Mutating a minibinder against RNase P subunit p30

The target is subunit p30 of Parvarchaeum RNase P, the enzyme that trims the 5′ ends of precursor tRNAs.

Target sequence, possibly a single domain: MKIDVVRENSTEILEKLKNLGFDSVFLLKEQKIKNLIKNKELDFKAYSGADYEFVIRKGKARFVYDLEVNGFFLNKGLCSKLKENKITVIFSFSSLEKSENMFKVYKNLLINGKLCNDYGVNCLYSSGSEKTSDIKSFFQLCAFAEEFGYNYKNLLKGMESIKKLE

Starting minibinder, 87 residues: SEDEEELIVLQQRLEQTKESKRAIENSEPGDGEDDEDEELMLRFYVLMARVGVPPTGLTAKQKKKTLKALDEKIKELQEKIKRLKAR

Co-folded model of the target and the binder:
């Protein structure tokens, strides 16, 4: 089951991702996550903001995102809580591609991606597309995830685990 | 099968890396300064190329190092493919 996470509800994005063989496309917007193919909002919150530590420790969201954009660094204790509270971390390639300080975003991904991999935190590596030019194939997402130690089999397992939330 | 799926993934990554290498080879060098954290930035340029978004505006030094690193990745992929086919 192949999944991508996007930032805009666009017919063009959705059609292109279906043609690339993605089984599910999730819209991540306004701290909510919605399955665009099933046209069904998941009854779970996604979090990005100033209070990642509180949200992670208290299990106040099912997903956290934009760690790489907001410059938030995980540690061992927070990774333990992410796993305990079954929180999925979403990393977006568009964060690298669109950043004015791509090196800073990349360093965050290296630190957080490695920690998540080392402690078995569930991750999604996604395009974060806002327009069709941002779209990445599954193979491009595999190359993205592999940089941080998340091989294609791990990526598929992470994608499959999201099906259980539906 | 699992081996057939892995072979497809490896072959697609090889193709993408080769295309990005050609794009970098054909690019004009930039006039910028060399990076202070050269090893980490080289890893970043290689990532962008492997994902199919080859960097532009690399200095001649950055371009040479990036192309060499991409050649090493291509050789690694070719060896993995060879071993998988032999199983």
């Amino acid at each position: 089951m192949k999944i991508d996470v996007v930032r805009e509800n666009s017919t063009e994005i959705l059609e292109k991702l279906k043609n690339l063989g993605f089984d599910s496309v999730f819209l991540l917007k306004e701290q909510k996550i919605k399955n665009l193919i099933k046209n069904k909002e998941l009854d779970f919150k996604a979090y990005s903001g100033a209070d990642y530590e509180f949200v992670i420790r208290k299990g106040k969201a099912r997903f956290v995102y934009d760690l790489e954009v907001n410059g938030f660094f995980l540690n061992k204790g927070l990774c333990s809580k992410l796993k305990e509270n079954k929180i999925t971390v979403i990393f977006s390639f568009s964060s690298l591609e669109k950043s004015e300080n791509m090196f800073k975003v990349y360093k965050n991904l290296l630190i957080n991606g490695k920690l998540c991999n080392d402690y078995g935190v569930n991750c999604l590596y996604s395009s974060g597309s806002e327009k069709t030019s941002d779209i990445k194939s599954f193979f491009q997402l595999c190359a993205f995830a592999e940089e941080f130690g998340y091989n294609y089999k791990n990526l598929l397992k992470g994608m499959e685990s999201i099906k259980k939330l539906e | 099968s699992e081996d057939e799926e892995e072979l497809i993934v490896l072959q697609q990554r090889l193709e993408q890396t080769k295309e990005s290498k050609r794009a970098i080879e054909n690019s004009e060098p930039g006039d910028g300064e060399d990076d202070e954290d050269e090893e980490l930035m080289l890893r970043f340029y290689v990532l962008m190329a492997r994902v199919g978004v080859p960097p532009t505006g690399l200095t001649a030094k950055q371009k040479k190092k990036t192309l060499k690193a991409l050649d090493e990745k291509i050789k690694e992929l070719q060896e993995k493919i060879k071993r998988l086919k032999a199983r």

The site is mostly helical. It offers hydrophobic side chains, including F93, F103, Y106, F139 and F144, beside polar Q140 and acidic E146 and E147. The binder meets it mainly with helices 1 and 2. All structures and binding outcomes here are predicted rather than measured. Mutations are always in the binder, and each variant is built on the running best, initially the starting design, and compared with it.

What do Q12W and L40V do? Q12 in helix 1 rests on target F139, while L40 in helix 2 lies against target F103, Y106, K107 and L110.

Result: Predicted binding is unchanged, and neither mutation is kept. W12 also reaches target Q140, while the shorter V40 gives up F103 and L110. The effects may cancel, or both may be small.

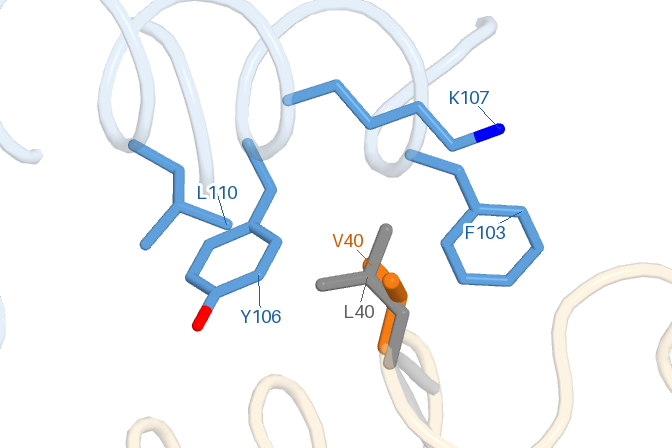
L40V with target F103, Y106, K107 and L110; close-ups show the old side chain in gray, the new in orange and target residues in blue. Here and below, any dashes link polar atoms that lie close in one sampled model; only those that persist from model to model count as bonds in the text.

How do V9M and R43F fare? V9 in helix 1 touches target F139, and R43 in helix 2 forms a salt bridge with target E147.

Result: The variant is about level by the score and is set aside. M9 extends to target C142 and Y152, and F43 trades the salt bridge for contact with target Y106. New packing may offset the lost charge pair and other contacts lost along helix 1.

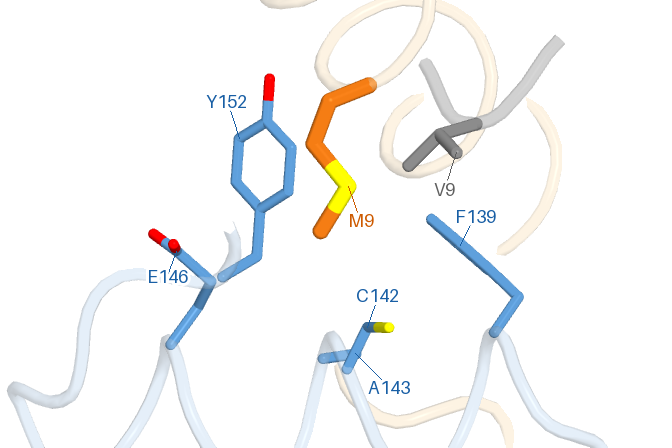
V9M with target F139, C142, A143, E146 and Y152.

What about E5R with R43H? E5 in helix 1 only grazes target Y152, while R43 pairs with target E147.

Result: Predicted binding is reduced. R5 stays marginal, and H43 loses the salt bridge and only brushes target Y106. Unlike phenylalanine, histidine seems to offer little packing in exchange, though the charge reversal at position 5 may also matter.

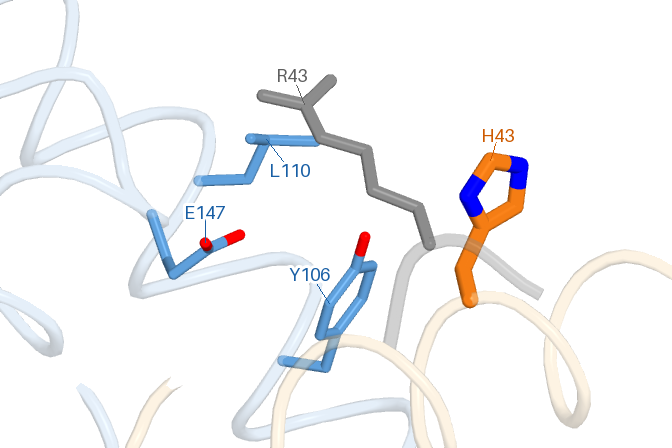
R43H with target Y106, L110 and E147.

What follows from Q12L and Q16K, both in helix 1? Q12 contacts target F139, and Q16 lies just within reach of target Q140.

Result: This is expected to be a much weaker binder. Both new side chains touch F139, but binder I8 leaves that ring and binder E2 stops packing against target K153. These shifts do not readily explain so large a drop.

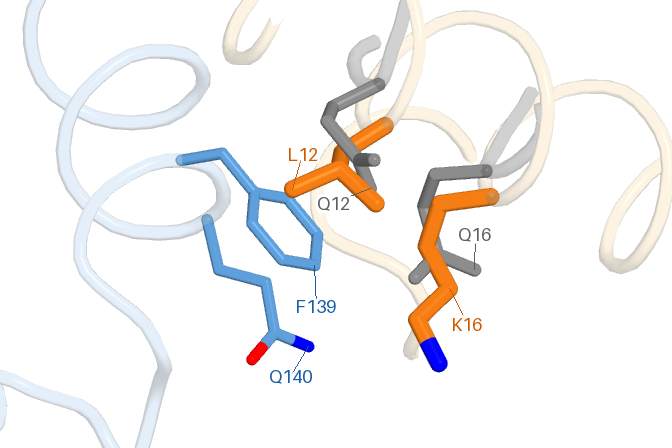
Q12L and Q16K with target F139 and Q140.

Do M41Y and Q78E make a difference? M41 in helix 2 leans on target F103, while Q78 in helix 3 has no lasting target contact.

Result: Predicted binding is essentially unchanged, so the starting design remains the running best. Y41 still meets F103, and E78 stays off the interface. Position 41 appears to have room for a ring.

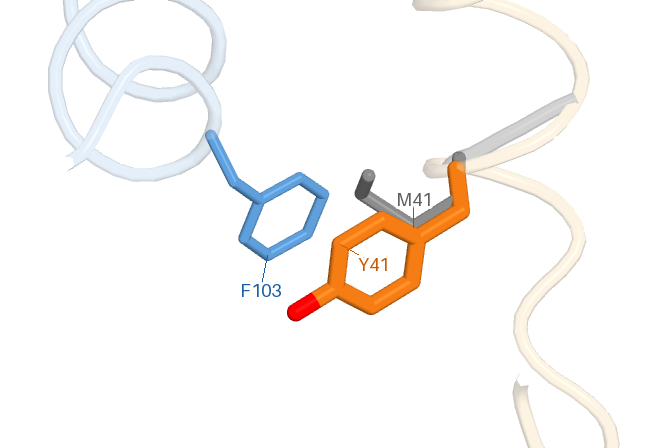
M41Y with target F103.

What happens with E2V and V51L? E2 in helix 1 forms a salt bridge with target K153. V51 in helix 2 nestles among target F93, K136, A143 and F144, its backbone hydrogen-bonded to target Q140.

Result: The variant is far inferior by the score. V2 makes no stable contact, L51 retains only F93 and F144, and binder R50 loses its hydrogen bond to the backbone of target A143. Leucine may fit poorly here, but the lost salt bridge could share the blame.

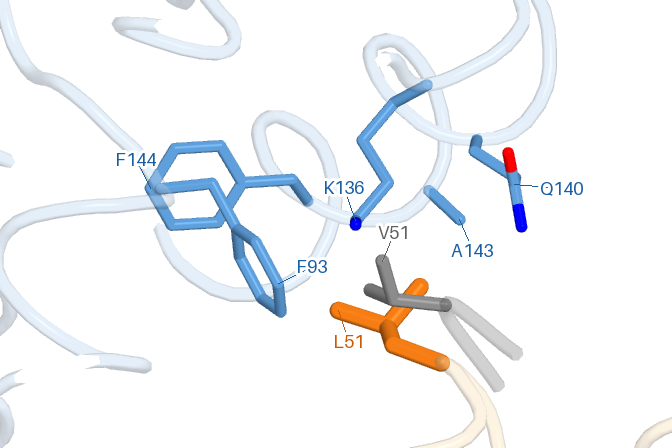
V51L with target F93, K136, Q140, A143 and F144.

How does V9A with V51M compare? V9 sits against target F139, and V51 occupies the patch around target F93 and F144.

Result: A weaker binder is expected. A9 still touches F139, and M51 contacts target F93, K136, Q140 and F144. However, the hydrogen bonds from binder positions 50 and 51 disappear, as does the salt bridge from binder E2, suggesting that the helices sit less well.

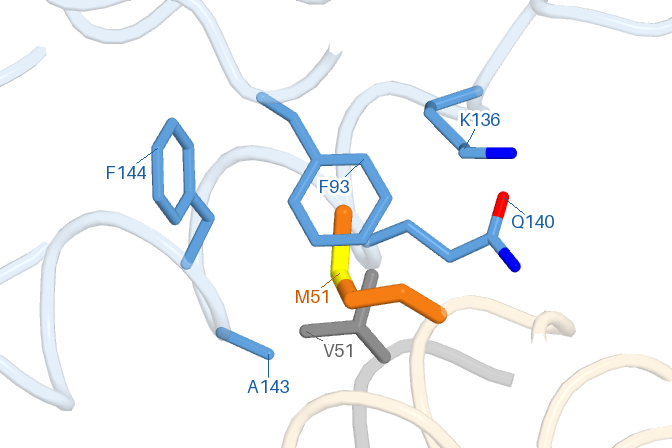
V51M with target F93, K136, Q140, A143 and F144.

What comes of Q12E and T17A in helix 1? Q12 lies on target F139, whereas T17 makes no consistent contact with the target.

Result: Predicted binding is improved, and both mutations enter the running best. E12 stays on F139, A17 remains off the interface, and binder R43 adds packing against target E147. Alanine favors helices more than threonine does and may steady helix 1, but neither mutation is tested alone.

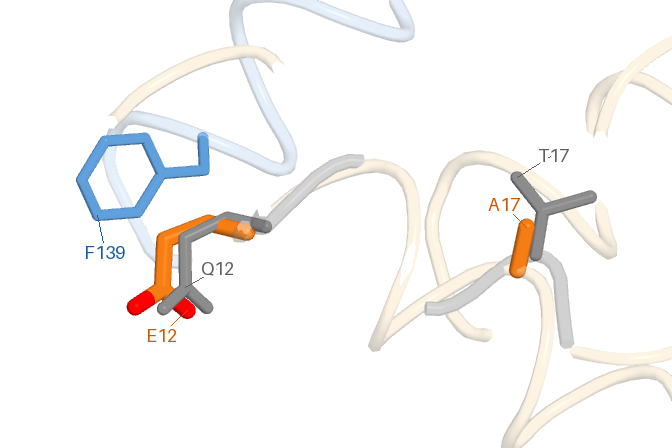
Q12E and T17A with target F139.

What is the effect of F44V and M48V in helix 2? F44 lies among target L96, M102, F103 and Y106, and M48 touches target F93.

Result: Predicted binding is greatly reduced. V44 holds only M102 and Y106, V48 scarcely reaches the target, and binder R43 and R50 lose hydrogen bonds to the target backbone. The valines probably leave this hydrophobic surface underfilled, and their branching may also suit the helix poorly.

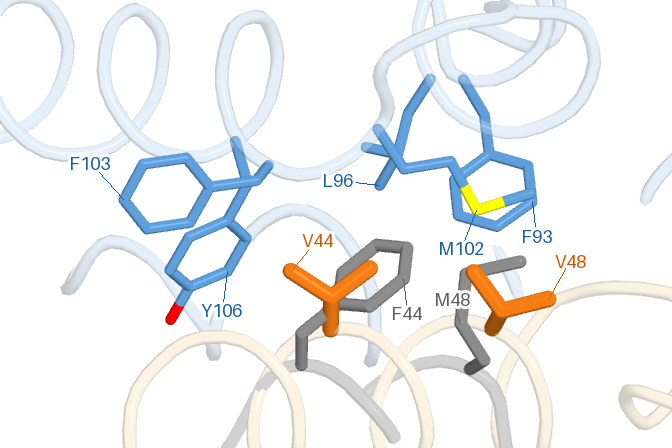
F44V and M48V with target F93, L96, M102, F103 and Y106.

What if E12Q is combined with M41F? E12 currently contacts target F139, and M41 contacts target F103.

Result: The variant roughly ties by the score and is not adopted. Both new residues keep the same partners. This suggests that the charge at position 12 is dispensable, and again that position 41 accepts an aromatic ring.

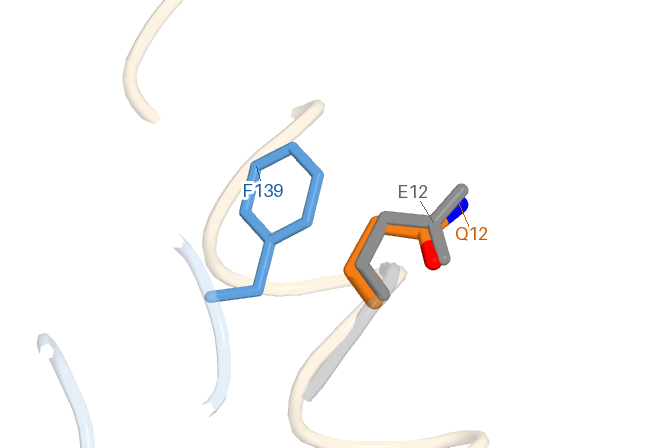
E12Q with target F139.

How does the design respond to R13Q and R50M? R13 in helix 1 forms a salt bridge with target E146. R50 in helix 2 pairs with target E146 and E147 and hydrogen-bonds to the backbone of target A143.

Result: It is expected to be a stronger binder and becomes the running best. Those polar interactions all vanish, and Q13 and M50 only skim the target around A143, so the contacts do not explain the gain. Possibly the two arginines crowded each other, or cost more to strip of water than their salt bridges repaid.

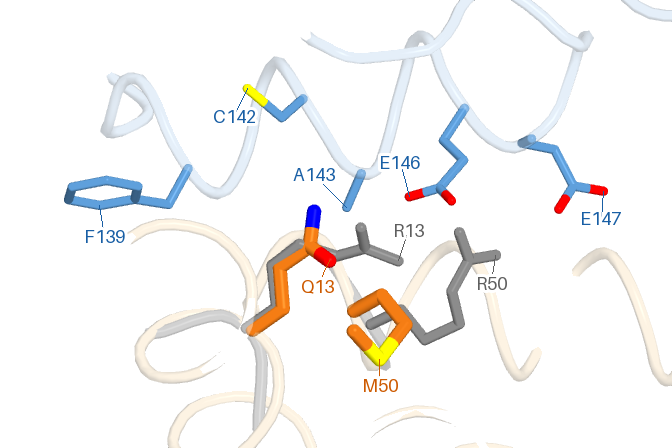
R13Q and R50M with target F139, C142, A143, E146 and E147.

What do Q16I and L47R bring? Q16 now hydrogen-bonds to target Q140, and L47 in helix 2 rests against target Y106 and E147.

Result: This variant is inferior by the score. I16 exchanges the hydrogen bond for contact with target F139. R47 gains a salt bridge with E147 and a hydrogen bond to the backbone of target A143. Burying a charge may be costly here, as may losing the glutamine's bond.

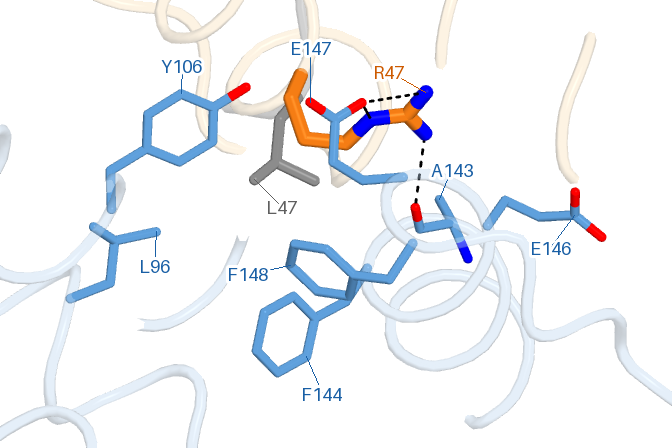
L47R with nearby target residues, including Y106, A143, F144 and E147.

How about E5L with R43K? E5 now lies against target Y152, and R43 holds target E147 by a salt bridge and a hydrogen bond to its backbone.

Result: Predicted binding is unchanged, and the running best stands. L5 keeps the Y152 contact, while K43 only brushes target Y106 and E147. Either the arginine's bonds are not essential or the leucine compensates.

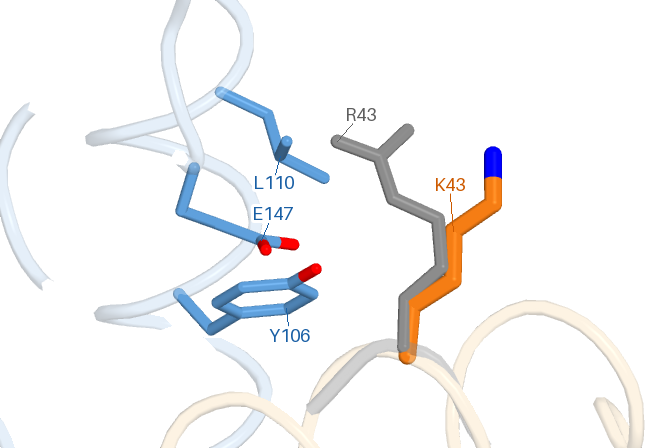
R43K with target Y106, L110 and E147.

Where do E5D and E12Q lead? In helix 1, E5 touches target Y152 and E12 touches target F139.

Result: The variant is superior by the score, and both mutations carry forward. D5 largely withdraws from Y152, while Q12 stays on F139. Binder E2 now reaches target L156, binder V9 adds target F138, and binder Q13 hydrogen-bonds to the F139 backbone. Helix 1 appears to settle more favorably, though neither mutation can be credited alone.

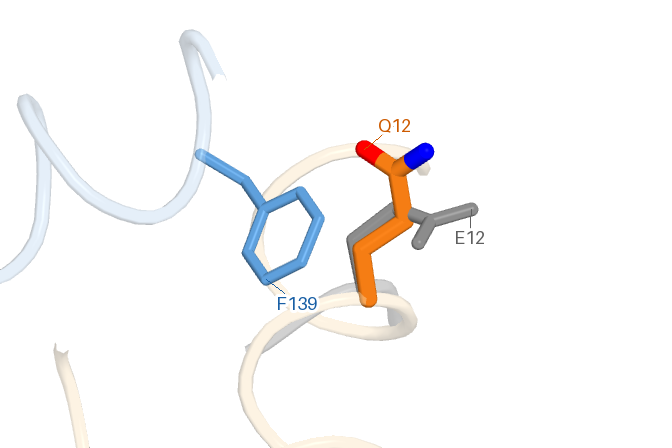
E12Q beside target F139.

What happens when Q16I is paired with L47Q? Q16 touches target F139 and hydrogen-bonds to target Q140, while L47 sits among target Y106, F144, E147 and F148.

Result: Predicted binding is reduced. I16 keeps F139 but cannot make the side-chain hydrogen bond. Q47 bonds to the F144 backbone yet no longer packs against F144 or F148. A polar group probably suits this aromatic pocket poorly, although Q16I, shared with the L47R variant, could account for both losses.

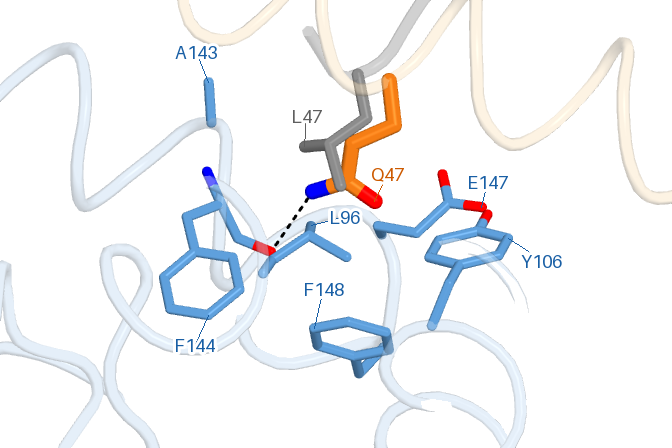
L47Q with nearby target residues, including Y106, F144, E147 and F148.

What do M41Y and V51M do together? M41 contacts target F103. V51 touches target F93, K136 and F144, with a backbone hydrogen bond to target Q140.

Result: Predicted binding is about the same, and neither mutation is kept. Y41 stays on F103, and M51 preserves the valine's contacts, hydrogen bond included, while also packing against Q140. The earlier V51M variant carried V9A and still had R50, so tolerance for methionine may depend on context.

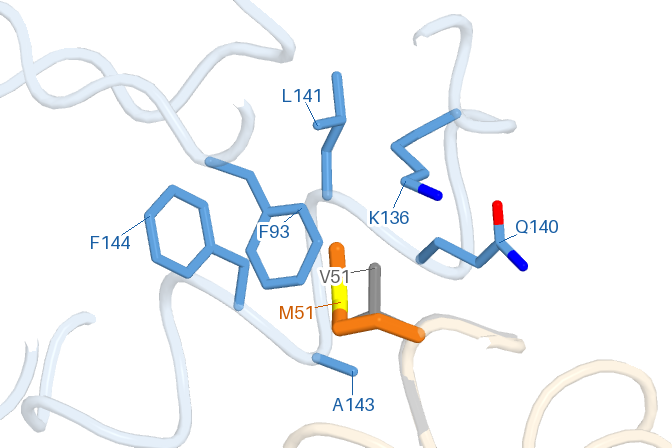
V51M with nearby target residues, including F93, K136, Q140 and F144.

The best design overall is the one reached with E5D and E12Q. It differs from the start by E5D, R13Q, T17A and R50M, with position 12 back at glutamine, and is expected to be a much stronger binder than the start. Its interface is predicted with confidence, and target E146 now pairs with binder K80 from helix 3.

Final sequence: SEDEDELIVLQQQLEQAKESKRAIENSEPGDGEDDEDEELMLRFYVLMAMVGVPPTGLTAKQKKKTLKALDEKIKELQEKIKRLKAR

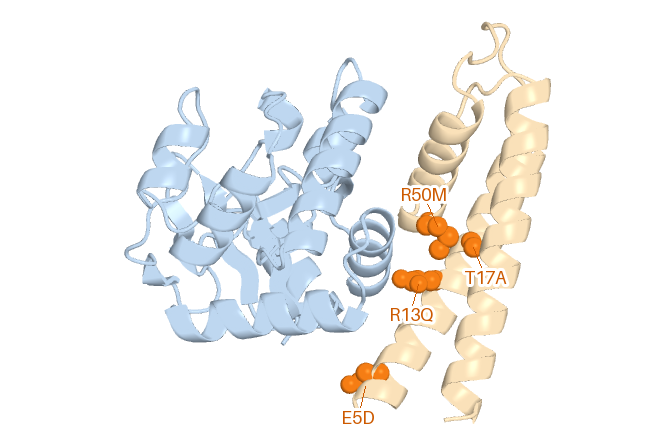
The final complex, with the target in pale blue, the binder in pale orange and side chains that differ from the start as orange spheres.

What does this target want from a binder? The predictions favor a hydrophobic face on helix 2, where L40, F44, L47 and V51 cover the target surface around F93, F103, Y106 and F144. They favor keeping bulk at positions 44 and 48, leucine at 47, and a residue at 51 that preserves the backbone bond to target Q140. Position 41 accepts methionine or an aromatic ring. On helix 1, V9 and the glutamines at 12, 13 and 16 surround target F139, with Q16 also bonding to Q140, while alanine at 17 may support the helix.

The predictions disfavor variants that shrink 44 and 48 together, make 47 polar, replace Q16, or combine V51L with E2V, although paired mutations leave individual blame uncertain. Salt bridges alone are a poor guide: R43 stays paired with target E147, yet predicted binding improves when the arginines at 13 and 50 both give way to neutral side chains.